Student: What is the target, and where does the binder sit?

Tutor: It is a DUF4160 domain-containing protein from Hyphomicrobiales. A helical minibinder of 78 residues lies against a site made mostly of strands and loops, where hydrophobic side chains mix with charged ones. Every structure here, and every gain, loss or tie, is computed rather than measured.

Student: The target sequence is: MPTIFEWKGWKFLFFSLDRGEPPHVHVRKDRKELKLWLDPVRVAYNRRVPDHEVNAIVDVVNEHQKEFVDAWNRYFG

The starting binder is: NRFLASLSPEERAEYRLAKDLVMTDIAVAGEERGVSFAGVDAANQRMSERLPAYFAEYLRTGDTSVFDRLAAEVAREL

Predicted complex (target, then binder):
Amino acid sequence: MPTIFEWKGWKFLFFSLDRGEPPHVHVRKDRKELKLWLDPVRVAYNRRVPDHEVNAIVDVVNEHQKEFVDAWNRYFG
Amino acid sequence: NRFLASLSPEERAEYRLAKDLVMTDIAVAGEERGVSFAGVDAANQRMSERLPAYFAEYLRTGDTSVFDRLAAEVAREL
Repeated sequence: MPTIFEWKGWKFLFFSLDRGEPPHVHVRKDRKELKLWLDPVRVAYNRRVPDHEVNAIVDVVNEHQKEFVDAWNRYFG
Repeated sequence: NRFLASLSPEERAEYRLAKDLVMTDIAVAGEERGVSFAGVDAANQRMSERLPAYFAEYLRTGDTSVFDRLAAEVAREL
């Protein structure tokens, strides 16, 4: 599972078991986790991430959306 | 997969969520211990093979702690 990006202590990563799913990213810090679909960007699920951090992470993902989709296709393609 | 085919659409959604949560707990454990990407991937493959039995128990009992047990079982094998 590669970490594809890191931001303010949050790790953005893919899991190999997720091959065949629509493009998405897992975003983790400590015991907090978001799963975000990439096309379009939307929250799939949220574990212990407060709303203000969710909003900030969604903004980062939107800003890097094409880069993350390209990374997904390179990793699973 | 015959187990997944036996599940309702709502149960399949729960199954996928359970898989995601256990998978990420195992990855956290692997990272803490310095286990390679390949090692974590192999552990998650073993988890995916065991998950149907734990999910069936969850459906019978309503007990979500079965997933913590699965994560711990697989993490001990890292």

Each round is compared with the parent sequence, the best design so far. What does swapping binder Thr64 to Glu do?

Tutor: The predicted effect is neutral, so the parent sequence stays. Position 64 is on helix 4, where neither side chain keeps hold of the target. Elsewhere, binder Ala27 loses contact with target Met1, at no apparent cost.

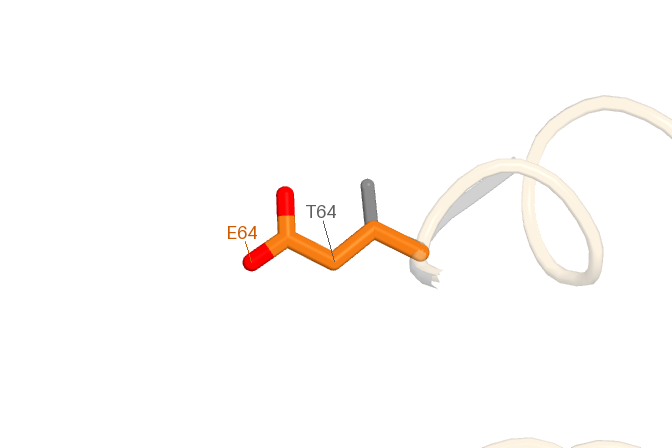
Thr64 to Glu, with the old binder overlaid on the new pose, the old side chain gray and the new orange; target residues, otherwise blue, are too distant to appear. The close-ups each come from a single predicted structure, whose polar contacts are dashed; the text goes by what most predictions agree on, which may be fewer bonds.

Student: What about Phe37 to Asp, on helix 3?

Tutor: That design is more likely to bind, by the model, and becomes the parent sequence. Phe37 lies against target Met1 and Tyr75. Asp keeps only Met1, while binder Thr24 gains a hydrogen bond to target Arg47. The ring seems dispensable, and an acid may suit the target's nearby amino terminus.

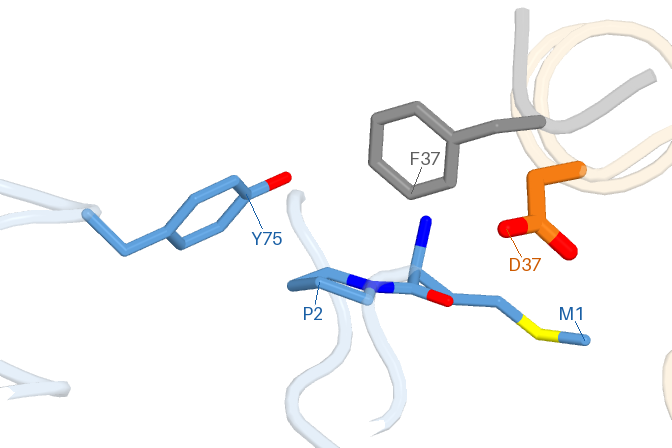
Phe37 to Asp, with target Met1, Pro2 and Tyr75.

Student: And Lys19 to Phe, on helix 2?

Tutor: The predicted effect is negative, so Lys stays. It forms salt bridges with target Asp18 and Glu21, which an uncharged ring cannot replace. The variant has no reliable placement, so blaming the lost charge is an inference.

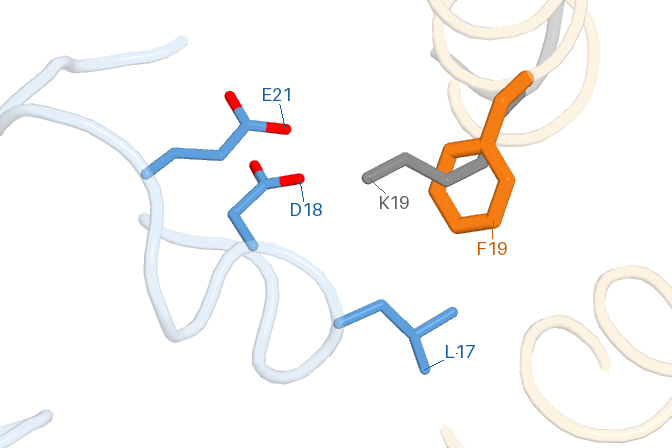
Lys19 to Phe, with target Leu17, Asp18 and Glu21.

Student: How does Asn44 to Ile fare?

Tutor: It has a positive predicted effect and is carried forward. From helix 3, Asn touches target Leu17, whereas Ile reaches both Leu17 and Phe15. A branched hydrocarbon probably matches that greasy patch better than a polar amide. Binder Lys19 also gains contact with target Leu17, while binder Ala27 loses target Met1.

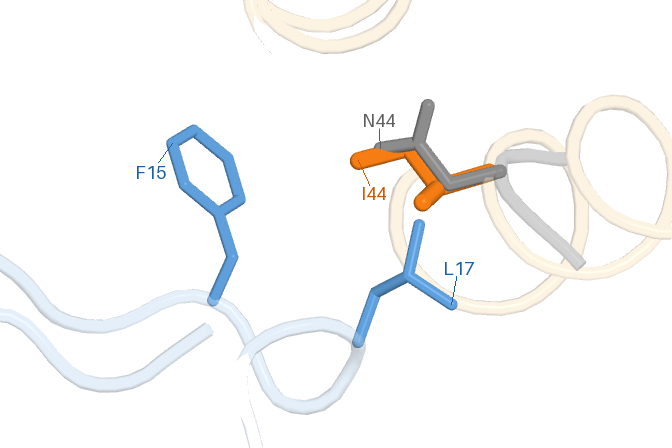
Asn44 to Ile, with target Phe15 and Leu17.

Student: Suppose Lys19 to Glu and Asp20 to Tyr come together?

Tutor: By the model, the pair is far less likely to bind, and both swaps are dropped. In the parent sequence, Lys19 pairs with the target's acidic loop and Asp20 with target Lys35. Glu would bring acid toward acids, and Tyr would remove the charge facing Lys35. No dependable arrangement emerges, and the two effects cannot be separated.

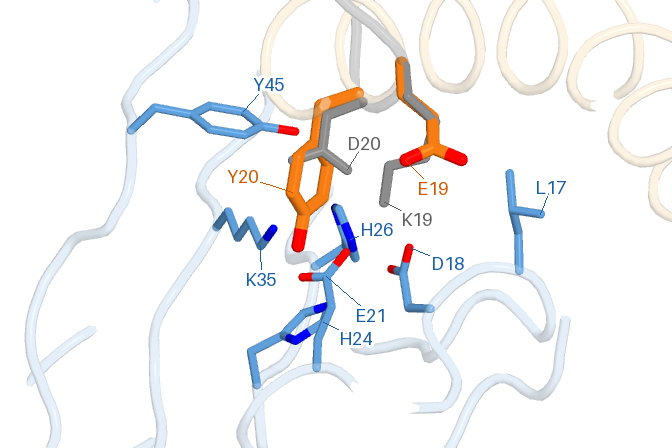
Lys19 to Glu and Asp20 to Tyr, overlaid on the earlier pose, with target residues including Asp18, Glu21, Lys35 and Tyr45.

Student: What happens with Leu21 to Trp?

Tutor: The predicted effect is negative, and the parent sequence is unchanged. Either residue on helix 2 rests against target Arg47 and makes a backbone hydrogen bond to it, so the contacts don't explain the decline.

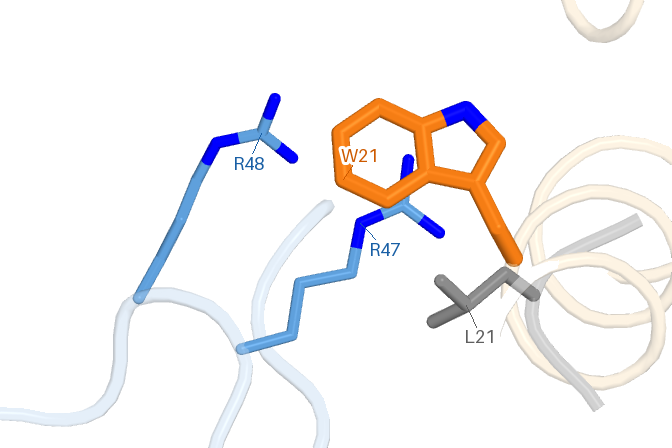
Leu21 to Trp, with target Arg47 and Arg48.

Student: And Ala27 to Met, further along that helix?

Tutor: Its predicted effect is strongly negative, so Ala remains. Alanine's methyl group sits against target Phe15, and with Met the model cannot settle on a placement. There may be too little room for a long side chain.

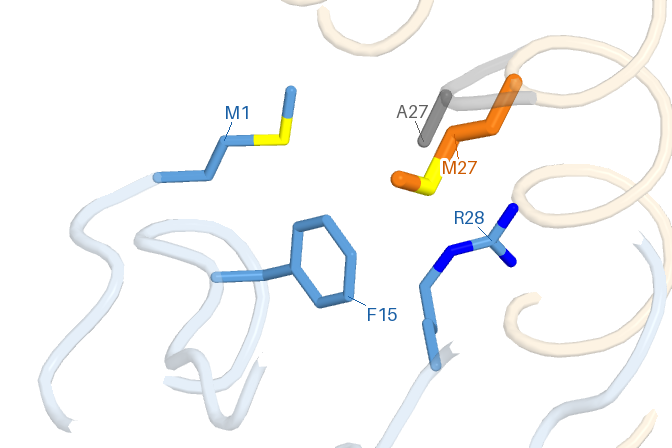
Ala27 to Met, with target Met1, Phe15 and Arg28.

Student: What does Leu51 to Phe do?

Tutor: It leaves the design much less likely to bind, by the model, and is discarded. Leu51, on helix 3, has no consistent target contact, yet the variant's position becomes uncertain. Interface contacts offer no explanation; perhaps the ring disturbs the binder's own packing.

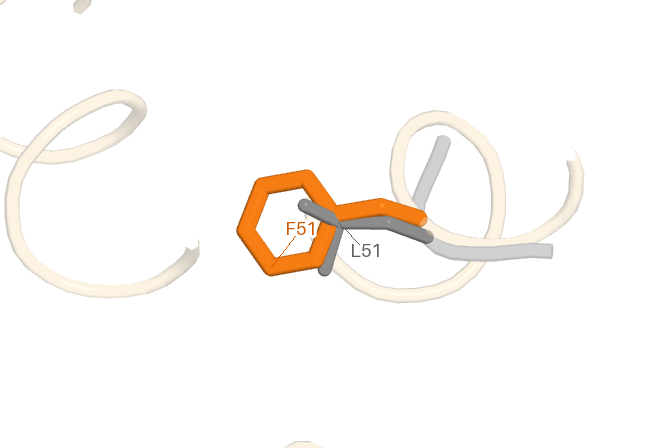
Leu51 to Phe, with no target residue near enough to draw.

Student: How about Val28 to Tyr?

Tutor: The predicted effect is positive, and Tyr joins the parent sequence. From helix 2, Val only grazes target Arg28, Asp30 and Arg31, while Tyr lies against the latter two. Its longer reach plausibly outweighs the loss of a salt bridge between binder Glu32 and target Arg31.

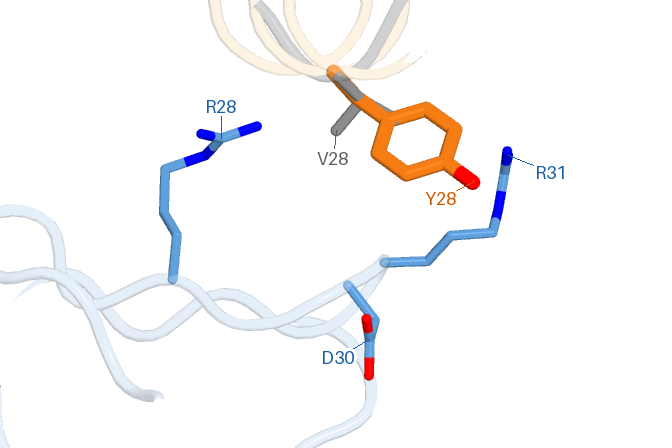
Binder Val28 to Tyr, with target Arg28, Asp30 and Arg31.

Student: What of Lys19 to Leu with Met23 to Leu?

Tutor: Together they have a large negative predicted effect, and neither is kept. Leu cannot make the salt bridges of Lys19, and at position 23 it may fit target Phe15 and Leu17 less well than flexible Met. The variant's pose is too uncertain to confirm either idea, though the outcome agrees with the other Lys19 replacements.

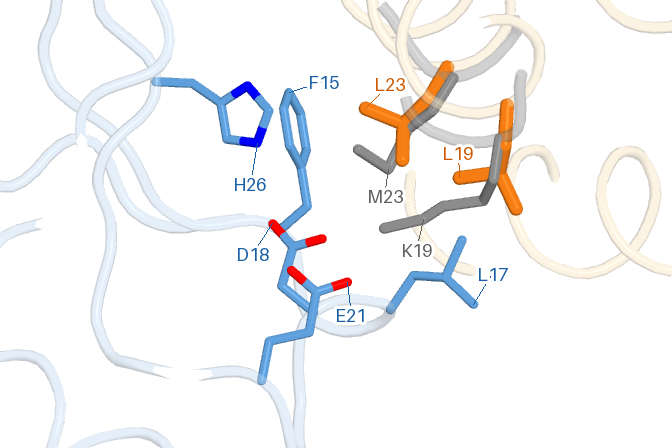
Lys19 to Leu and Met23 to Leu, with target Phe15, Leu17, Asp18, Glu21 and His26.

Student: And Thr24 to Asn, in the middle of helix 2?

Tutor: The model rates it more likely to bind, so it is carried forward. Both residues touch target Phe15 and Glu33, but the hydrogen bonds move from target Glu33 and Arg47 to Arg28 and Tyr45, including a backbone bond with Arg28. The longer amide may reach better partners. Binder Leu21 also gains contact with target Tyr45, although binder Asp25 now sits near the like charge of target Glu33.

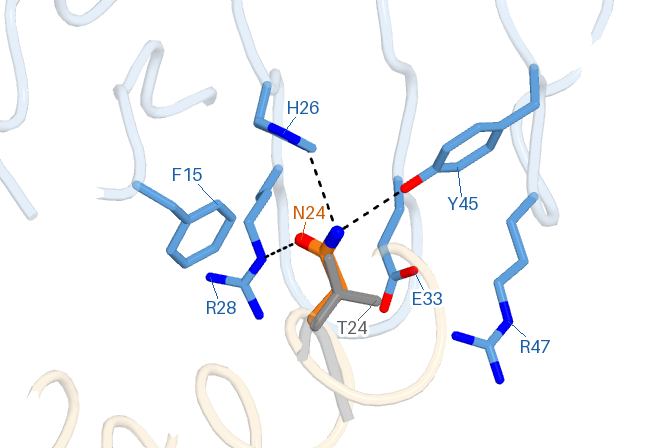
Thr24 to Asn, with target residues including Phe15, Arg28, Glu33, Tyr45 and Arg47.

Student: What follows from Asp25 to Asn plus Asp41 to Trp?

Tutor: Binding becomes far less likely, by the model, so the parent sequence stands. Binder Asp25 forms a salt bridge with target Arg47, and Asp41, on helix 3, hydrogen bonds to the backbone of target Met1. The variant lacks a trustworthy pose. Lost charge, added bulk or both could be responsible.

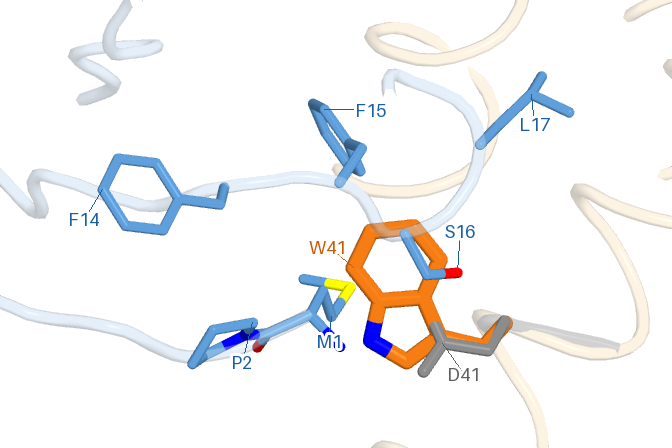
Asp41 to Trp, overlaid on the earlier pose, with target residues including Met1, Phe15 and Ser16.

Student: And Leu21 to Trp plus Asp41 to Glu?

Tutor: The predicted effect is positive, and both enter the parent sequence. Glu41 keeps the contacts with target Met1 and adds hydrogen bonds to the backbone and side chain of target Ser16. Trp21 lies against target Arg47 with a backbone hydrogen bond. Binder positions 17, 21 and 24 lose target Tyr45, and Asn24 also loses target Phe15.

Glu's extra reach is a tempting explanation, since Trp21 alone is unfavorable in the earlier round. But that round has a different parent sequence, and Glu41 is not tried alone, so the credit belongs to the pair.

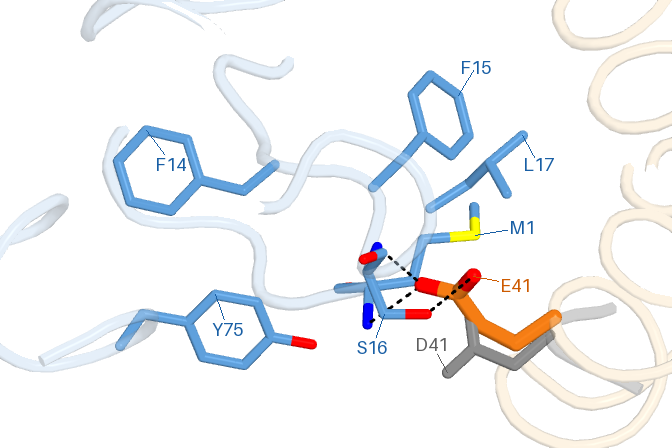
Asp41 to Glu, with target residues including Met1, Phe15 and Ser16.

Student: What does Asn24 to His do?

Tutor: It has a strongly negative predicted effect, so Asn stays. His gives up target Arg28 and Glu33, touches Phe15 and Leu17, and hydrogen bonds to Asp18 and His26. The binder shifts, gaining contacts with target Tyr45, while its Lys19 loses target Leu17 and the salt bridges. The new contacts apparently fail to repay those they displace.

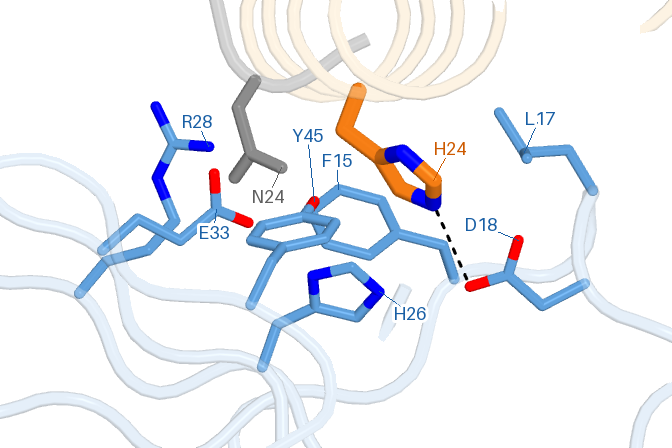
Asn24 to His, with target residues including Phe15, Asp18, His26 and Arg28.

Student: How does Ala27 to Gly turn out?

Tutor: That design is much less likely to bind, by the model, and is set aside. Gly loses target Phe15 and only brushes target Arg28; it may also loosen the helix. Taken with the Met swap, this suggests a space suited to a methyl group.

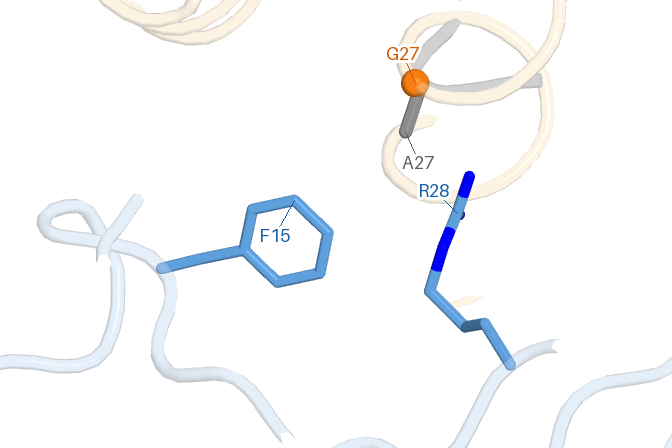
Ala27 to Gly, with target Phe15 and Arg28.

Student: And Arg16 to Tyr, on helix 2?

Tutor: The predicted effect is negative, so Arg is retained. Both side chains touch target Glu21, and binder Asn24 regains a hydrogen bond to target Tyr45, so the contacts don't account for it. Positive charge near that acidic loop may help even without a salt bridge.

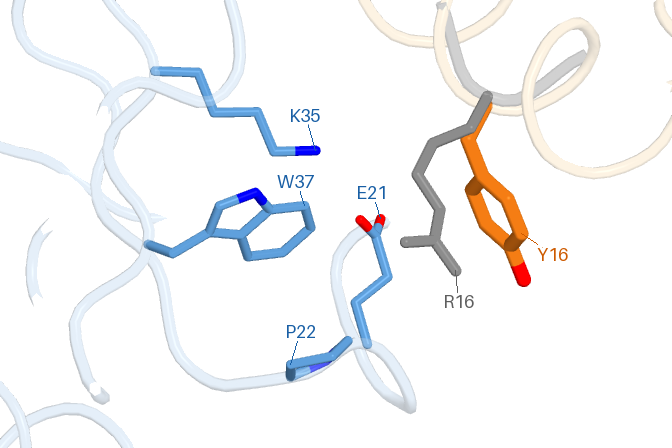
Arg16 to Tyr, with target Glu21, Pro22, Lys35 and Trp37.

Student: Which design comes out best overall?

Tutor: The one carrying Leu21 to Trp, Thr24 to Asn, Val28 to Tyr, Phe37 to Asp, Asp41 to Glu and Asn44 to Ile. By the model, it is far more likely to bind than the start, and its interface is predicted with confidence.

Its sequence is: NRFLASLSPEERAEYRLAKDWVMNDIAYAGEERGVSDAGVEAAIQRMSERLPAYFAEYLRTGDTSVFDRLAAEVAREL

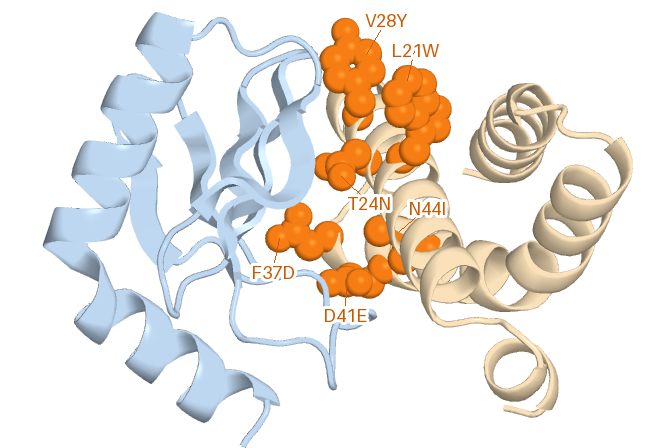
The whole final complex, with the target pale blue, the binder pale orange and side chains that differ from the start as orange spheres.

Student: So what does this target want from a binder?

Tutor: The predictions favor a hydrophobic center on helices 2 and 3, with Met23 and Ile44 covering target Phe15 and Leu17, and a small Ala27 against Phe15. Complementary charges surround it: binder Lys19 meets target Asp18 and Glu21, while binder Asp20, Asp25 and Glu31 meet target Lys35, Arg47 and Arg28, respectively. Of those charges, only Lys19 is tested alone.

They also favor an amide at binder position 24 for hydrogen bonds to target Arg28, Tyr at 28 to reach target Asp30 and Arg31, and a small acid at 37 beside target Met1. Binder Glu41, bonding to target Met1 and Ser16, is favored together with Trp21 against target Arg47.

They argue against removing the binder's positive charges at 16 or 19, enlarging or shrinking Ala27, and placing His at 24 or Phe at 51.